Interviewer: What is the target?

Designer: A Fis family transcriptional regulator from Neptuniibacter, possibly just one domain of it.

Interviewer: And the site? Here are the sequences.

Target: MNKSDKKLEKALRESLTEVCDIALESVAGFQWITHRVDFKRFPDSLRIVAVFATDDDISHAKSHREDLYLQSLITDKLTSAGIKLKKPEKQIFLDSEQACDLQCEGDWNRKLLRY

Starting minibinder: MIEKKFESEDDALDFIREFLKQYPPESLEQFENESTYSVDPKAKLPGYHAFNIYLPVKKKGSDEPEFKTFRIFIPKDQ

A model of the two together, with the target as the first chain:
Amino acid sequence: MNKSDKKLEKALRESLTEVCDIALESVAGFQWITHRVDFKRFPDSLRIVAVFATDDDISHAKSHREDLYLQSLITDKLTSAGIKLKKPEKQIFLDSEQACDLQCEGDWNRKLLRY
Amino acid sequence: MIEKKFESEDDALDFIREFLKQYPPESLEQFENESTYSVDPKAKLPGYHAFNIYLPVKKKGSDEPEFKTFRIFIPKDQ
């Protein structure tokens, strides 16, 4: 990981920590947030996954436009850190602990490889 | 899960690089070019940022991948 990749990773971690703190207070069922990136194809390779407790929580968030709120919050925090997503609707995903338990035996290492 | 405090992000990265030397070089190459980090609010330690790092690794002499998770703590002043 070169010096510029390290600065990018720091900016990602700090921005997504802010998102996580806000979403825990404002989005029902939200649990945590994670990202994957290939630095050789940044920013288009960036995948961000917001994790909810259950699939019902995801459905509730979508019916209340909280999915769009999360997308905007993530995009705005990253833009403020100098990271502009060209296609945030295709780079930000919702997933659940429930889905990971059913599909991957609770192993997020396996679940996150799908993104 | 491997859980450890570090004085800096550089020290955490160096620790992970040293750990990956026990695996074929593909594991280290992936770590140098890719990142999978999580913010986990349940992993709290006062005065530290806490992050989880997710790595697929390949054991020497095996075709089946193994997965390692690191929980790292970095002082907030870094």
């Amino acid at each position: 990981m070169n010096k510029s990749d390290k600065k990018l990773e720091k900016a990602l971690r700090e921005s997504l920590t802010e998102v996580c703190d806000i979403a825990l207070e404002s989005v029902a069922g939200f649990q945590w947030i994670t990202h994957r990136v290939d630095f050789k194809r940044f920013p288009d390779s960036l995948r961000i996954v917001a994790v909810f407790a259950t699939d019902d929580d995801i459905s509730h968030a979508k019916s209340h436009r909280e999915d769009l709120y999360l997308q905007s919050l993530i995009t705005d925090k990253l833009t403020s850190a100098g990271i502009k997503l060209k296609k945030p609707e295709k780079q930000i995903f919702l997933d659940s602990e429930q889905a990971c338990d059913l599909q991957c035996e609770g192993d997020w290492n396996r679940k996150l490889l799908r993104y | 899960m491997i859980e450890k405090k570090f004085e800096s992000e550089d020290d955490a990265l160096d620790f992970i690089r040293e750990f990956l030397k026990q695996y074929p070089p593909e594991s280290l190459e992936q770590f140098e070019n890719e990142s999978t980090y999580s913010v986990d609010p349940k992993a709290k330690l006062p005065g530290y940022h806490a992050f989880n790092i997710y790595l697929p690794v390949k054991k020497k002499g095996s075709d089946e991948p193994e997965f390692k998770t690191f929980r790292i703590f970095i002082p907030k002043d870094q």

Designer: The binder's second strand pairs with the target's strand around Ile33 to Val37, and target helices flank the pairing. Every structure and binding outcome here comes from computation, not experiment.

Interviewer: The first trial mutates the binder with Phe51→Met and Gln78→Arg. What happens?

Designer: The modelled interaction gets much weaker. Phe51, on the third strand, rests against target Arg13, while terminal Gln78 grazes target Lys10. The mutant cannot be placed reliably, so neither mutation can be singled out.

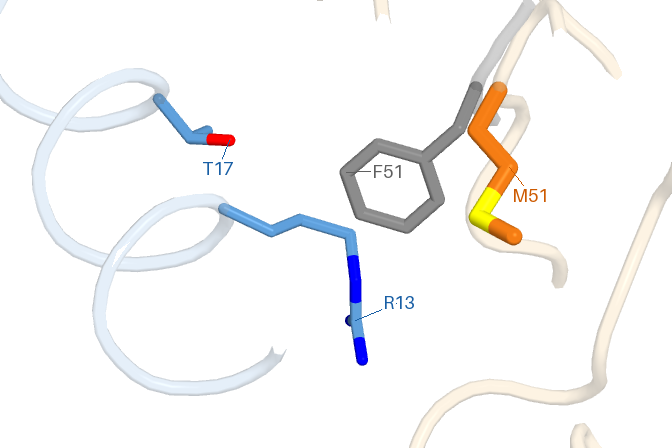
Phe51→Met near target Arg13 and Thr17, with the old side chain gray, the new one orange and target residues blue. Only one of the repeated predictions is pictured each time, with dashes for its possible hydrogen bonds; a bond that most other predictions lack is treated as absent in the text.

Interviewer: What about Phe51→Tyr alone?

Designer: That strengthens the modelled interaction and becomes the baseline. The ring still meets target Arg13, and binder Tyr54 gains contact with target Trp108. A hydroxyl plausibly suits these polar surroundings.

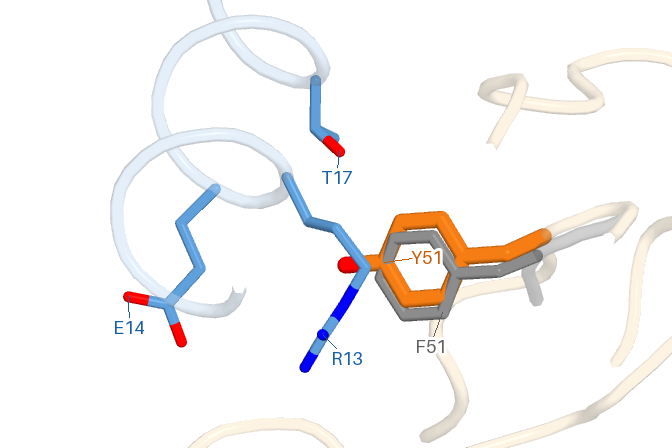
Phe51→Tyr beside target Arg13, Glu14 and Thr17.

Interviewer: Thr36→Met with Gln78→Glu?

Designer: The modelled interaction weakens. On the pairing strand, methionine presses against target Arg36, Leu112 and Leu113, where threonine makes only light contact. But position 78 loses its hydrogen bond to target Lys10's backbone. Either mutation could be responsible.

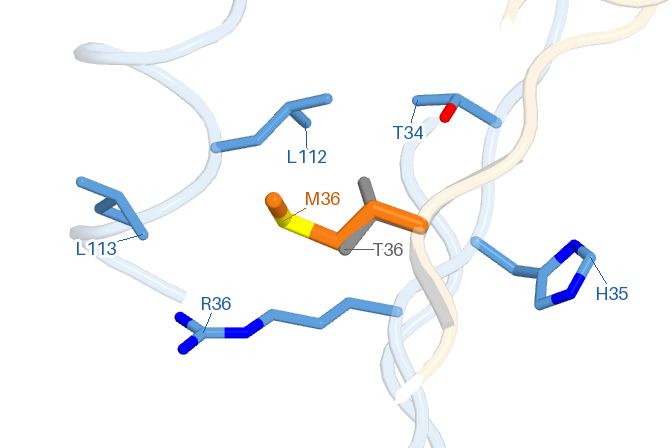
Thr36→Met with target Arg36, Leu112 and Leu113.

Interviewer: And Ser38→Ala, farther along that strand?

Designer: We get a stronger modelled interaction, so alanine joins the baseline. Both residues sit against target Trp32 and Thr34. The contacts don't explain the gain, though a methyl may suit the tryptophan ring better than a hydroxyl.

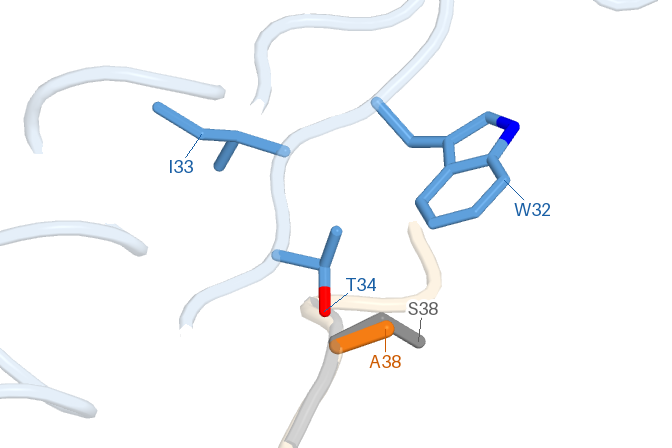
Ser38→Ala beside target Trp32, Ile33 and Thr34.

Interviewer: How do Glu9→Gly and Ala38→Gln fare?

Designer: They leave the modelled interaction far weaker. Glycine removes the first helix's salt bridge to target Arg13, and binder Asp10 loses its own to target Lys6. Glutamine keeps alanine's partners. Glycine might loosen the helix, or glutamine might crowd the strand.

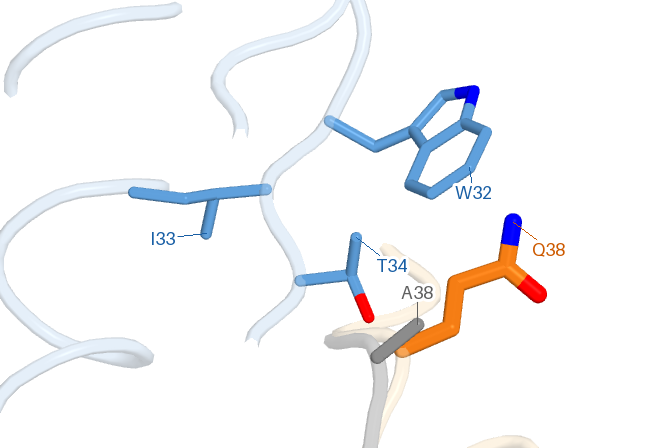
Ala38→Gln beside target Trp32, Ile33 and Thr34.

Interviewer: Glu9→Lys together with Ile74→Leu?

Designer: The modelled interaction gets stronger, and both carry forward. Lys9 trades the bridge to target Arg13 for one to target Glu9 and hydrogen-bonds to target Lys6's backbone, despite Arg13's like charge nearby. On the fourth strand, Leu74 brushes that arginine, where isoleucine has no lasting contact. Their contributions aren't separated.

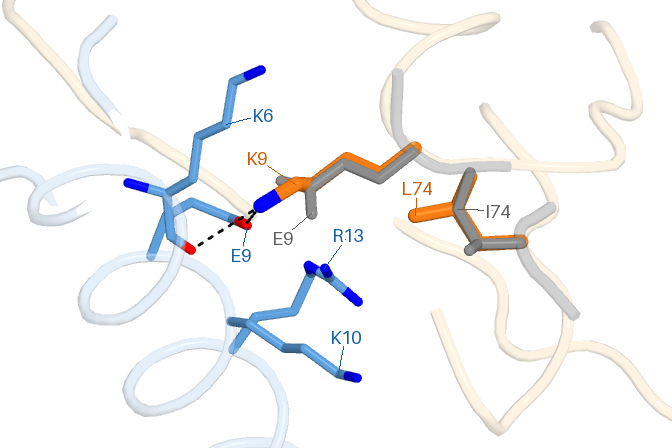
Glu9→Lys and Ile74→Leu with target Lys6, Glu9, Lys10 and Arg13.

Interviewer: Then Lys9→Met and Phe67→Leu?

Designer: The result is a weaker modelled interaction. Methionine lies against target Glu9 and Arg13 but loses lysine's salt bridge and hydrogen bond. Leu67, on the fourth strand, keeps target Asn109 and Leu113 and adds Arg110. The lost polar contacts are a plausible, unproven cause.

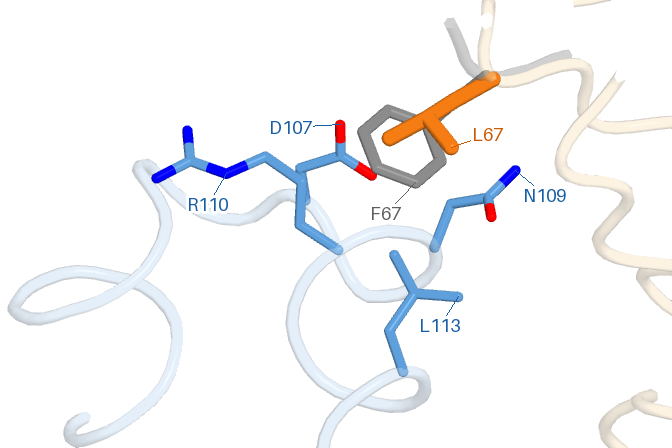
Phe67→Leu near target Asn109, Arg110 and Leu113.

Interviewer: What does Ser35→Leu do?

Designer: It weakens the modelled interaction. Serine hydrogen-bonds to target His35, pairs backbones with target Val37 and touches target Phe39. Leucine gives these up for target Met1 and Glu9, suggesting that bulk disturbs the strand pairing.

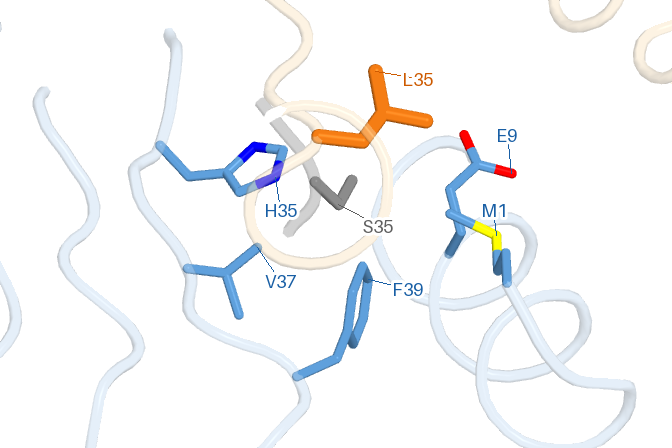
Ser35→Leu among target Met1, Glu9, His35, Val37 and Phe39.

Interviewer: Glu34→Ile and Val39→Ile, on the same strand?

Designer: Again the modelled interaction gets weaker. Ile34 removes a like charge beside target Asp38, and Ile39 keeps valine's contacts with target Leu16, Thr17, Cys20 and Ile33. However, binder Asn33 loses its backbone bond to target Phe39. Either larger hydrophobic group might shift the strand.

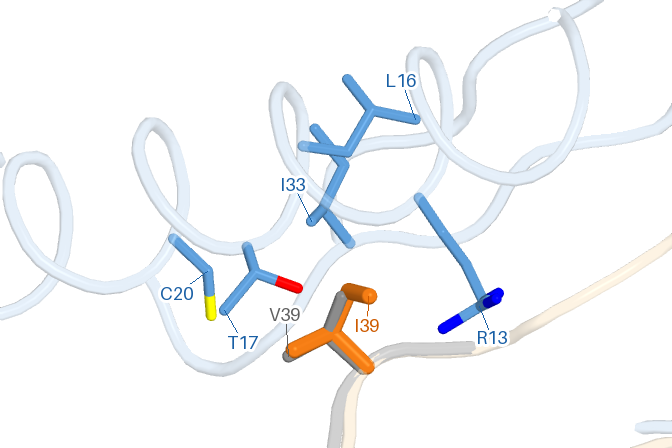
Val39→Ile near target Leu16, Thr17, Cys20 and Ile33.

Interviewer: And Phe67→Leu by itself?

Designer: The modelled interaction is essentially unchanged, so the baseline stays. Leucine again holds target Asn109 and Leu113 and adds Arg110. That points to Lys9→Met as the likely cost in the earlier pair.

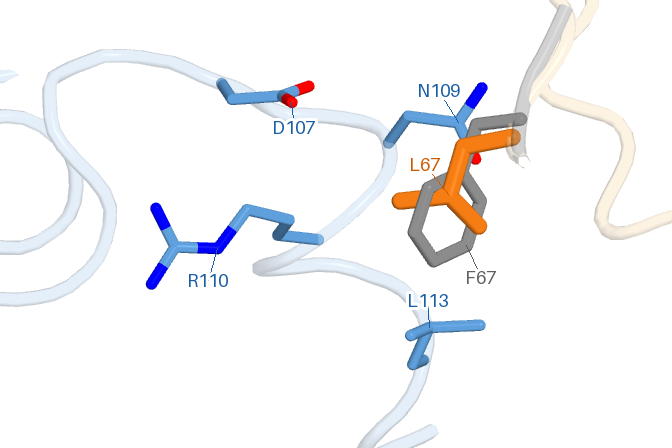
Phe67→Leu near target Asp107, Asn109, Arg110 and Leu113.

Interviewer: Pro24→Thr, in a loop?

Designer: It makes little difference to the modelled interaction and isn't kept. Neither residue makes lasting contact with the target.

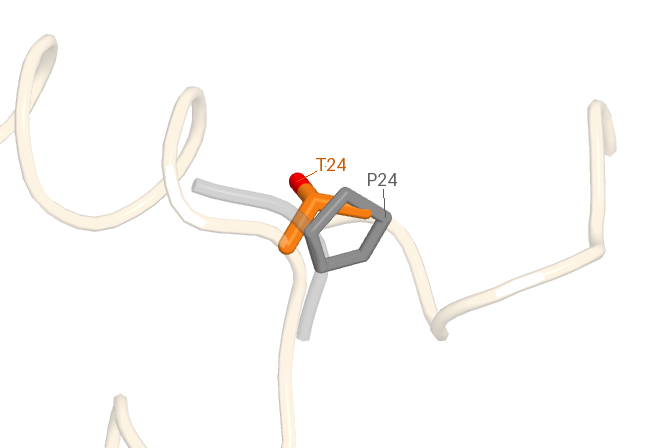
Pro24→Thr, with no target residue close enough to draw.

Interviewer: How about His49→Arg on the third strand?

Designer: The modelled interaction holds level, and histidine stays. Arginine keeps the contact with target Thr17 and adds a salt bridge to target Asp21. Perhaps competition from water offsets that bridge.

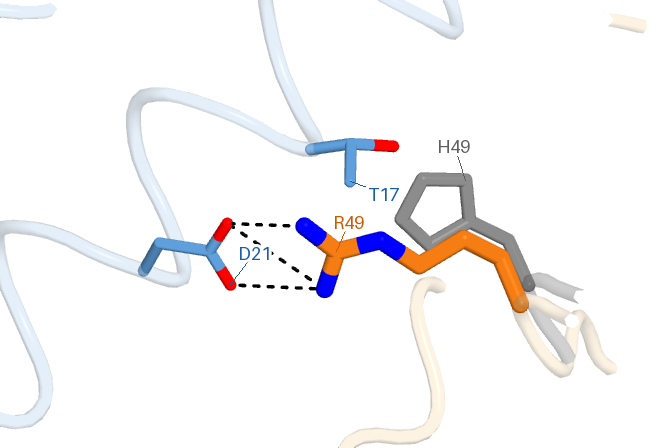
His49→Arg with target Thr17 and Asp21.

Interviewer: Arg17→Tyr with Glu34→Gln?

Designer: There's no real change in the modelled interaction, and neither is retained. In the first helix, tyrosine hydrogen-bonds to the backbone of target Met1, which arginine only skims. Glutamine still touches target Asp38, without the repulsion. Together these apparent gains bring no benefit.

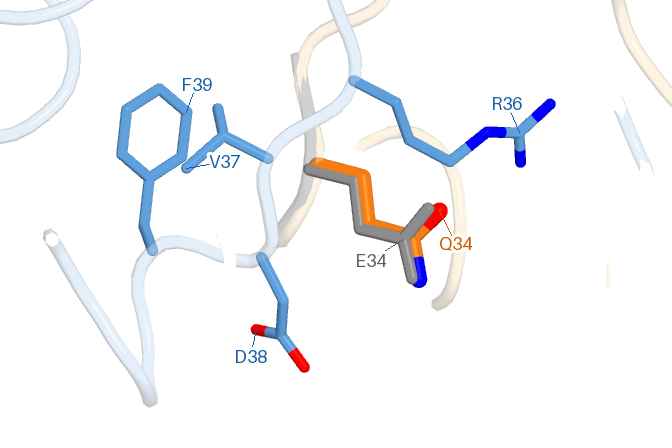
Glu34→Gln near target Arg36, Val37, Asp38 and Phe39.

Interviewer: What follows from Tyr51→Phe?

Designer: A much weaker modelled interaction. In this baseline, tyrosine both rests on target Arg13 and hydrogen-bonds to target Thr17. Phenylalanine keeps only the packing, and binder Lys9 and Asp77 also lose hydrogen bonds. The hydroxyl seems to help seat the binder.

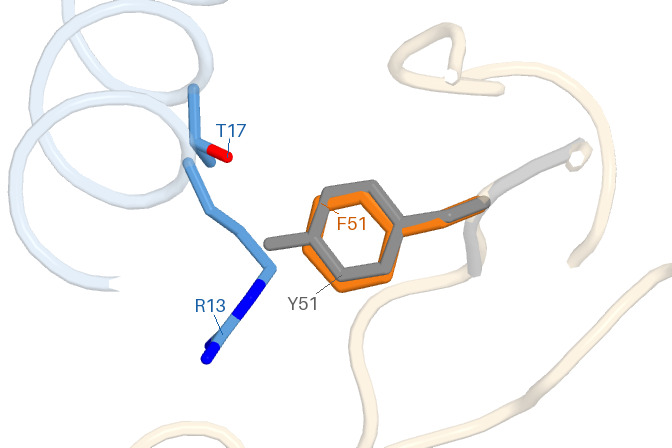
Tyr51→Phe beside target Arg13 and Thr17.

Interviewer: And Phe67→Ile?

Designer: The modelled interaction weakens sharply. Isoleucine keeps target Asn109 but loses Leu113, while binder Tyr54 loses target Leu112 and binder Thr69 its hydrogen bond to Asn109. Since leucine is tolerated, shape probably matters more than aromaticity: isoleucine branches closer to the backbone.

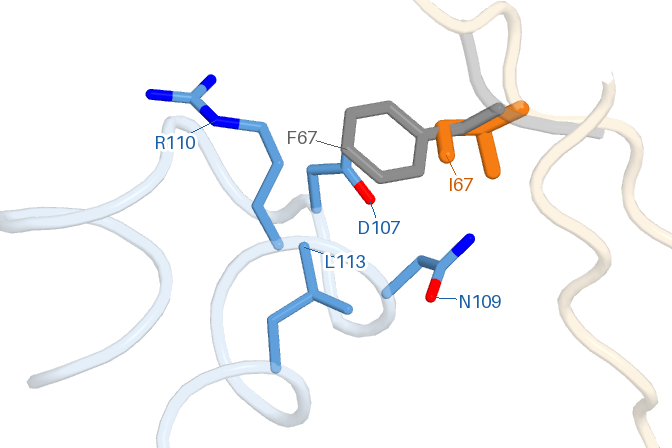
Phe67→Ile near target Asn109, Arg110 and Leu113.

Interviewer: Leu74→Ala with Asp77→His?

Designer: The modelled interaction comes out far weaker. Alanine loses leucine's light touch on target Arg13, and histidine, in the tail, loses the backbone hydrogen bond to target Lys10. Binder Asp10's salt bridge goes too. Trimming leucine might unsettle the fold, but the two effects aren't isolated.

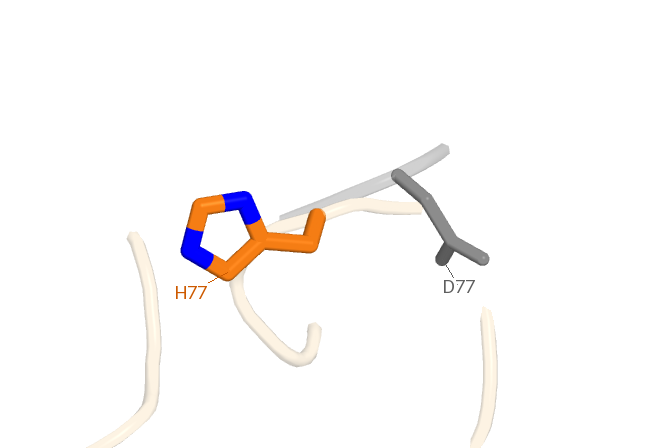
Asp77→His, with no target residue close enough to draw.

Interviewer: Which design is best overall?

Designer: The one carrying Glu9→Lys, Ser38→Ala, Phe51→Tyr and Ile74→Leu. Its modelled interaction is much stronger than the starting design's, with a confidently predicted interface.

Final sequence: MIEKKFESKDDALDFIREFLKQYPPESLEQFENESTYAVDPKAKLPGYHAYNIYLPVKKKGSDEPEFKTFRIFLPKDQ

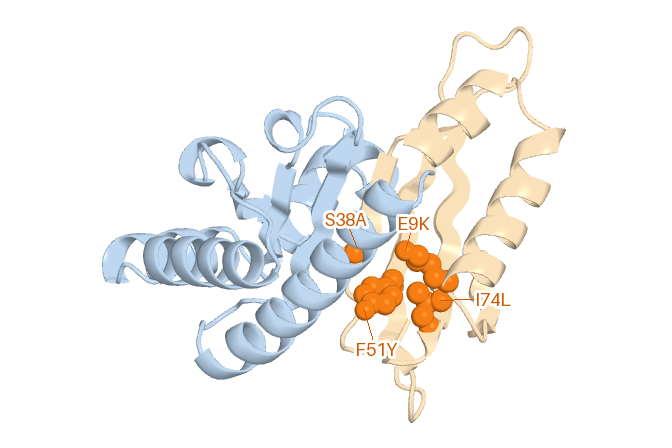
The final complex, with the target pale blue, the binder pale orange and side chains differing from the start as orange spheres.

Interviewer: So what does this target want from a binder?

Designer: The predictions favor an intact strand pairing, with small, polar Ser35 and compact Ala38 on the binder. Its Tyr37, Val39 and Pro41 supply packing from target Arg13 across to Cys20 and Trp32. Binder position 51 favors tyrosine, with a ring for target Arg13 and a hydroxyl for target Thr17. Position 9 appears to favor lysine facing target Glu9, in a design also carrying Leu74. Position 67 takes phenylalanine or leucine against target Leu113, supported by binder Tyr54 and Thr69.

The predictions argue against leucine at binder position 35, isoleucine at 67 and losing the hydroxyl at 51. They also suggest caution in changing Leu74 and Asp77 together, and in assuming that an extra salt bridge must help.